# Mutating a nanobody against a DUF559 domain-containing protein

The target is a DUF559 domain-containing protein from Pseudonocardiaceae, and the sequence used may be just one domain of it.

Target sequence: MVDACRRLSRRIRLTTAHWNVTLASADGVIIGRPDAWYDDVGLAWEIDSRAFHYGPRDYERTLARNSRYAAAGILVVQTLPARLRDNPEAVAAELEKAHRAAAARPRPPVRIVEGS

The binder was a 125-residue nanobody, numbered here sequentially along its chain.

Starting nanobody: QVQLVETGGGLVQTGGSLRLSCKASGRTDDILAMGWFRQAPGKERDFVAKIFILFDSITYADSVKGRFTISRDNASNMVYLLMNNLKPEDTAVYYCAAALILTGSLNNAENYDYWGQGTQVTVSS

Modelled complex:
């Protein structure tokens, strides 16, 4: 799934994404490691390959991650693999729209951790 | 550059079947999706079916659902359109198309990069 998403990302009229890189604030605090990162605009693309989990710890971890992204000024698009199989064009359009929205805002003070 | 060649068109009676073939050559590894369109005299090209290769996602126009089947053979770079239960309104020139870049909905002919020459399908009553 991730390999197909990397190939799709290269075929959309967007800037080049970084894959599986670790992000930090300007102060060096670790924010997260999104599946794809559009460094030019501060957009994270999360491709949730895990099945939906009913456990409260998994839900809490997702909420905590989303809070870290929001606090850092990172725009996030989350995509289920089933949506990509059912309607990849809609996913691409949603991603393009989010990229335009991120580009219209000040880029967040977020950097890629060296050695990612 | 991609070249596309359609074959398999012809004359068939109402209720009959045909299989169209599309051979792709050139930069075939760069093809993102392949589609079939058709154009009746005096009309614009209408979407028939497509396959989004990266995810094996198949879409049909409502007018052909249940009657037409798109398939591909990656080893031979062939895409097929099996047309069953043909009707006079299916009469058209059928075109194969390929997209290398996703710029919009691939139900829309304008978003395809390369086109074949077309093959005539005529369904008599």

The site on the target was mostly helical, running from M1 to R13 and from L84 to E96, with nonpolar residues such as L8 and P88 alongside the charged R11 and E89. All structures and binding effects described here were computed, not measured. Each design was made from, and compared with, the best one so far, called the parent.

## 1. K50L

In the starting nanobody, K50 of CDR2 formed a salt bridge with the target's E89. Replacing it with leucine was predicted to be strongly deleterious, and no reliable binding pose emerged. Leucine cannot pair with a carboxylate, so the lost charge was the likely cause.

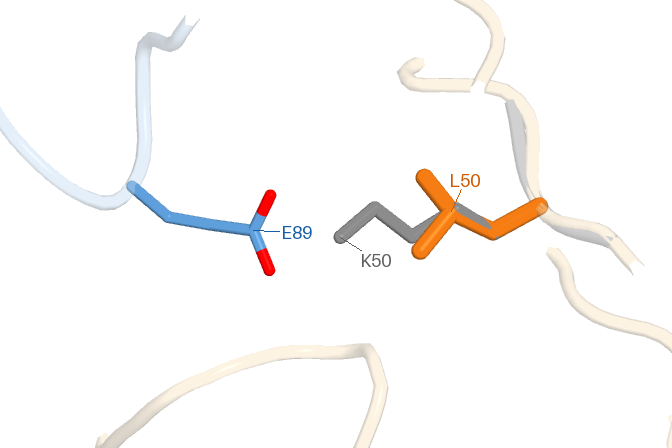
K50L near target E89, overlaid on the parent's pose, with the old side chain gray, the new one orange and target residues blue. Dashes in these pictures mark polar contacts in a single prediction; the text goes by what most predictions agree on, which may be fewer bonds.

## 2. L32Y

L32, in CDR1, rested against the target's R11. The predicted effect of tyrosine here was strongly negative, leaving the complex without a well-defined arrangement. Aromatic rings often stack well on arginine, but this position may have had too little room for one.

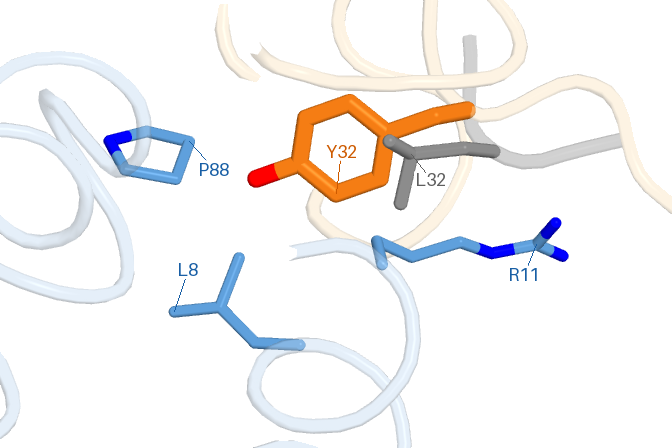
L32Y with target L8, R11 and P88.

## 3. F52D

The ring of F52, in CDR2, lay against target L8, P88 and E89. Aspartate was predicted to be very harmful, and the nanobody could not be placed with confidence. The mutation probably both removed nonpolar packing and put a negative charge close to the target's E89.

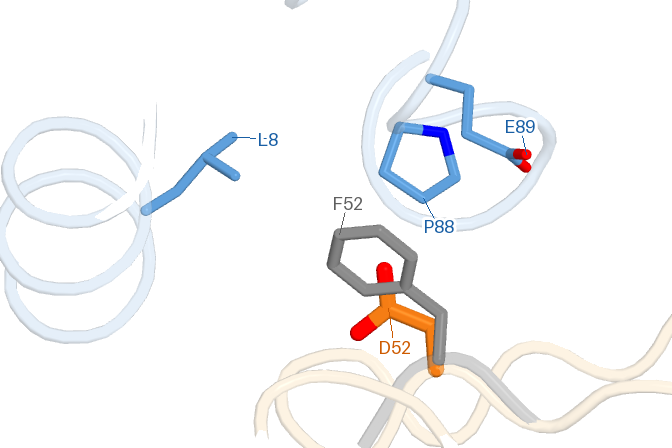
F52D overlaid on the parent's pose, beside target L8, P88 and E89.

## 4. F55Y/S105H

F55 of CDR2 sat among target M1, A4, L8, L84 and P88, whereas S105 of CDR3 only grazed target E89. Together the mutations were predicted to be deleterious, with no dependable pose. A hydroxyl may have suited the nonpolar surroundings of position 55 poorly, although the histidine could also have been responsible.

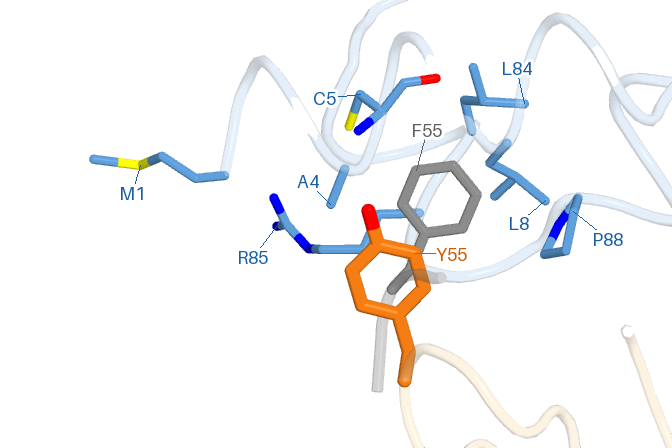
F55Y among target M1, A4, C5, L8, L84, R85 and P88.

## 5. F55L

This design changed only F55, the ring lying in the target's nonpolar patch around L8 and L84. Leucine was predicted to be strongly harmful, and the binding geometry became uncertain. Hydrophobicity alone was apparently not enough: a smaller, branched side chain probably could not cover the patch as phenylalanine did.

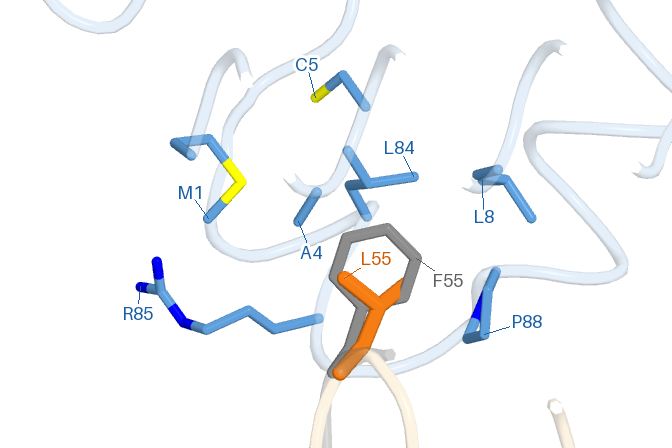
F55L with target M1, A4, C5, L8, L84, R85 and P88.

## 6. F55E/L100W

Here F55 gave up its place on that patch to glutamate, while CDR3's L100, whose backbone hydrogen-bonded to target R11, became tryptophan. The predicted effect was strongly negative, and no convincing pose was found. Burying a charge among nonpolar residues would be costly enough to explain this, so the design said little about tryptophan itself.

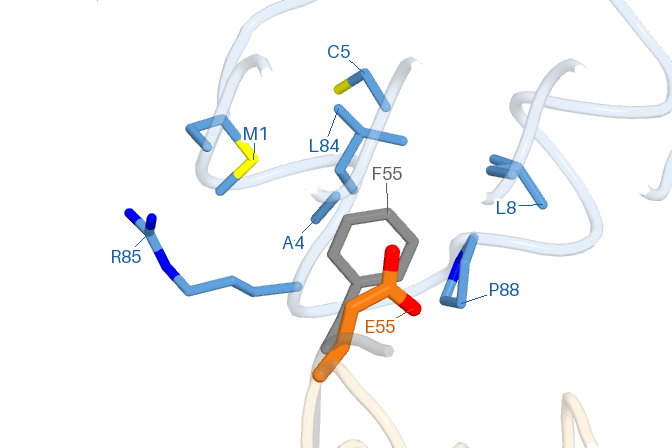
F55E overlaid on the parent's pose, near target M1, A4, L8, L84 and P88.

## 7. L102F/T103L

In CDR3, L102 made a backbone-to-backbone hydrogen bond with target R11 and packed against target E89 and A92, while T103 leaned on target R13. The pair of mutations was predicted to be beneficial, and this design became the parent.

F102 kept the old contacts and also reached target I12 and A93. L103 still lay against target R13, now joined by the binder's I101. Hydrogen bonds from binder S57 to the target's R85 backbone, and from the binder's L100 backbone to target R11, were lost. The larger ring may have filled the space between the two stretches of the site more fully, but neither mutation was tested alone.

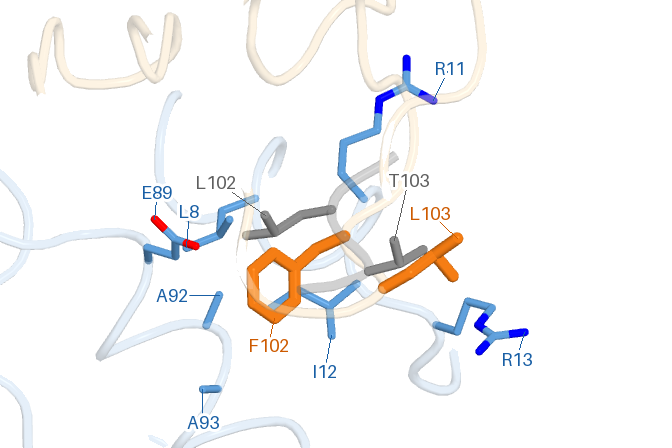
L102F/T103L with target L8, R11, I12, R13, E89, A92 and A93.

## 8. F52Y

Tyrosine added just a hydroxyl to F52, the binder's ring against target L8, P88 and E89. This was predicted to be highly deleterious, and no trustworthy pose remained. The hydroxyl may have lacked room or a hydrogen-bonding partner. Taken with F52D, the result suggested a snug position that favored a nonpolar ring.

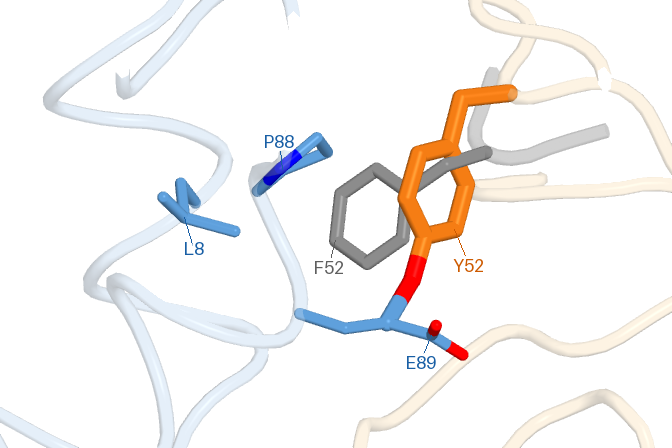
F52Y beside target L8, P88 and E89.

## 9. F55Y/I101D

In the current parent, F55 contacted target A4, L8, L84 and P88, and I101 packed against target R11 and R13. Changing both was predicted to be very harmful, leaving the pose unresolved. Aspartate might seem a natural partner for arginines, but it could have cost nonpolar contact with their long stems. Since F55Y never appeared alone, the blame could not be divided.

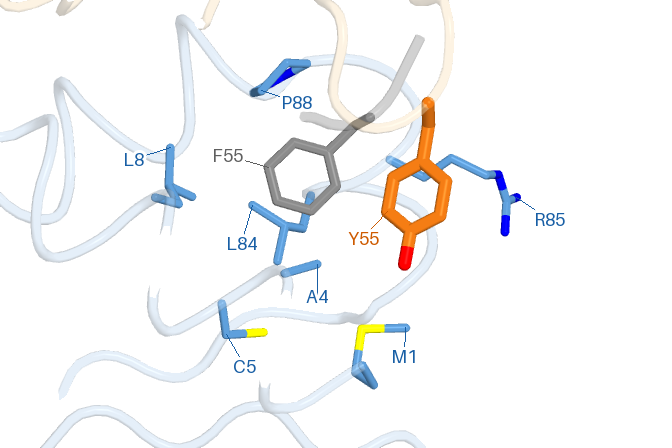
F55Y with target M1, A4, L8, L84, P88 and nearby residues.

## 10. D30Y

D30 of CDR1 engaged target R11 through a salt bridge, a backbone hydrogen bond and packing. For tyrosine, the predicted effect was negative. Y30 still lay against the arginine, but both polar interactions disappeared, and packing alone apparently did not make up for them.

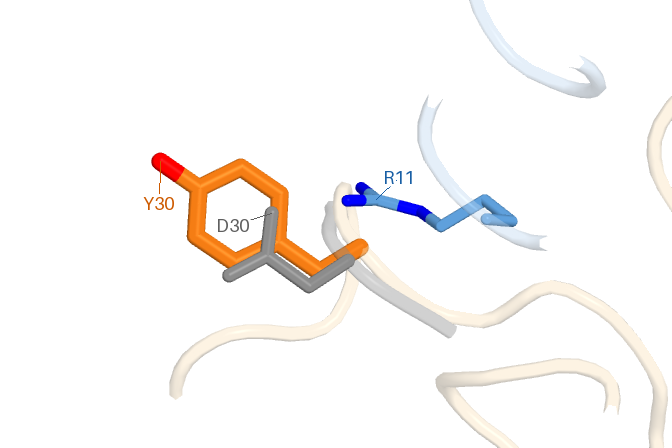
D30Y next to target R11.

## 11. L106F

L106, in CDR3, packed against target E89 and hydrogen-bonded to it through its own backbone. Phenylalanine was predicted to be helpful and was carried forward alongside L102F/T103L. F106 preserved both interactions, and the hydrogen bond from binder S57 to the target's R85 backbone returned. The ring may have steadied the way the nanobody sat, rather than finding a new partner.

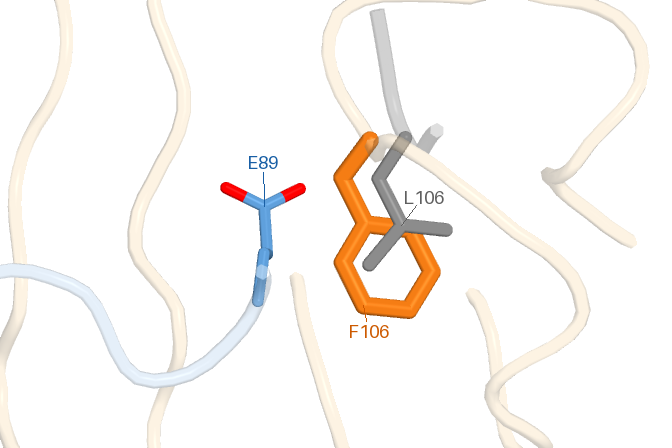
L106F next to target E89.

## 12. I101T

The binder's I101 packed against target R11 in this parent. Swapping it for threonine was predicted to be deleterious. T101 only brushed the arginine, suggesting that the smaller, more polar side chain gave up useful contact.

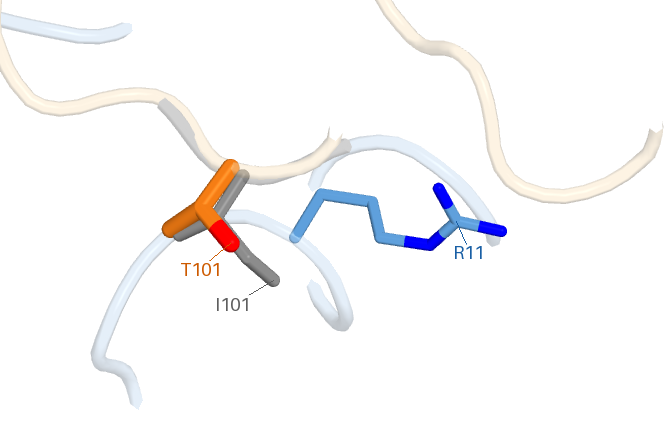
I101T beside target R11.

## 13. L32S/F55L

This design shrank both L32, which lay on target R11, and F55, which covered the target's nonpolar patch. The combination was predicted to be strongly deleterious and yielded no credible pose. F55L alone had already had a large negative predicted effect, so serine's contribution could not be judged.

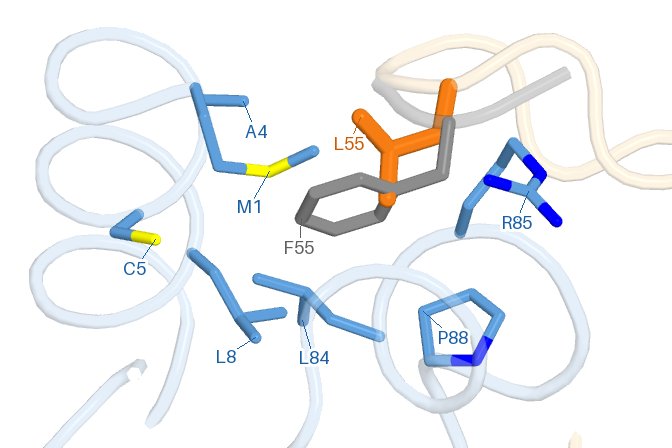
F55L among target M1, A4, L8, L84, P88 and their neighbors.

## 14. I31P

I31, in CDR1, had no consistent contact with the target. The predicted effect of proline was positive, and the mutation joined the parent. P31 made only glancing contact with target R11, while the binder's D30 stopped packing against that arginine. These contacts did not explain the gain. Proline restricts the backbone, so it may have held the loop in a suitable shape.

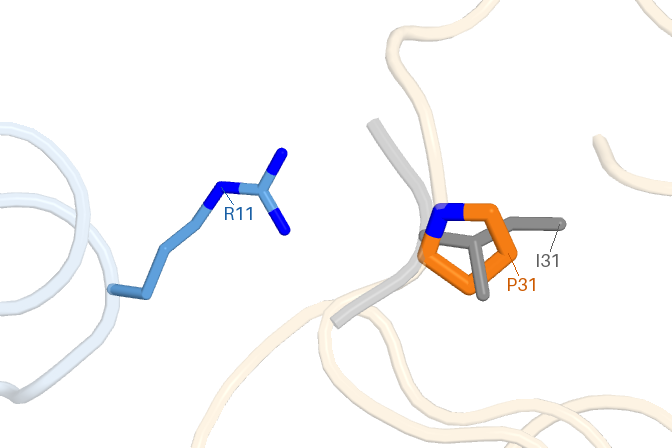
I31P near target R11.

## 15. F106L

The binder's F106, which packed against target E89 and hydrogen-bonded to it through the backbone, was returned to leucine. The reversal was predicted to be harmful. L106 kept both interactions, but binder F55 lost touch with target M1, and binder S57 lost its hydrogen bond to target R85. That bond had now come and gone with the ring, supporting the idea that F106 helped position CDR2 indirectly.

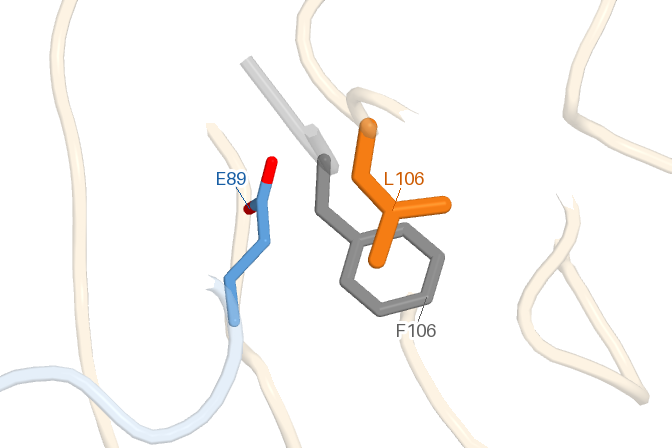
F106L beside target E89.

## 16. L32Y/I101R

Both mutated residues lay near target R11, with L32 packed against it and I101 by now touching it only lightly. The design was predicted to be very harmful, and its pose could not be established. L32Y alone had fared similarly. Arginine at 101 may have added repulsion from target R11 and R13, but its effect was not isolated.

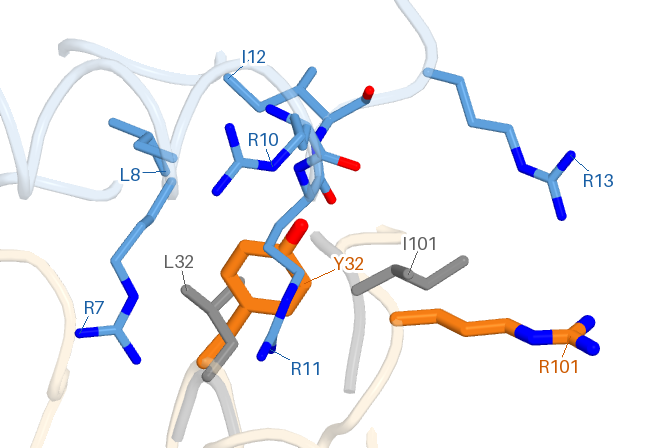
L32Y/I101R overlaid on the parent's pose, with target R7, L8, R10, R11, I12 and R13.

## The final design and what the target favors

The best nanobody was design 14, carrying I31P/L102F/T103L/L106F. The predicted effect relative to the start was strongly positive, although the modelled interface was only moderately confident.

Final nanobody: QVQLVETGGGLVQTGGSLRLSCKASGRTDDPLAMGWFRQAPGKERDFVAKIFILFDSITYADSVKGRFTISRDNASNMVYLLMNNLKPEDTAVYYCAAALIFLGSFNNAENYDYWGQGTQVTVSS

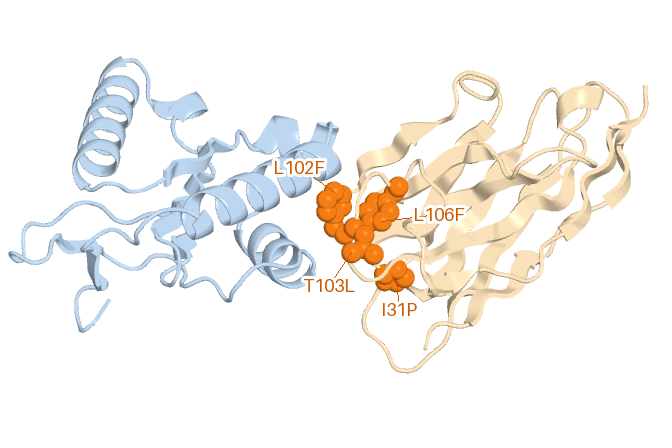
The whole final complex, with the target pale blue, the binder pale orange and side chains that differ from the start as orange spheres.

The predictions favored nonpolar rings in CDR2, with F55 on the target patch of M1, A4, L8, L84 and P88, and F52 against target L8, P88 and E89. The binder's L54 and S57, never mutated, added packing on target R7 and L8 and a hydrogen bond to the R85 backbone.

At target E89, they favored a positive partner in K50 and phenylalanine over leucine at binder position 106. F102, introduced together with L103, spanned the site from target I12 to A93.

Target R11 was held by hydrogen bonds from the backbones of binder residues 30, 100 and 102, and by packing from L32. Around it, the predictions preferred aspartate to tyrosine at 30, although the salt bridge was absent from the final model. They also preferred proline to isoleucine at 31 and isoleucine to threonine at 101.

They argued against removing the charge at binder position 50, placing tyrosine at 32, adding a hydroxyl or a negative charge at 52, or giving up phenylalanine at 55.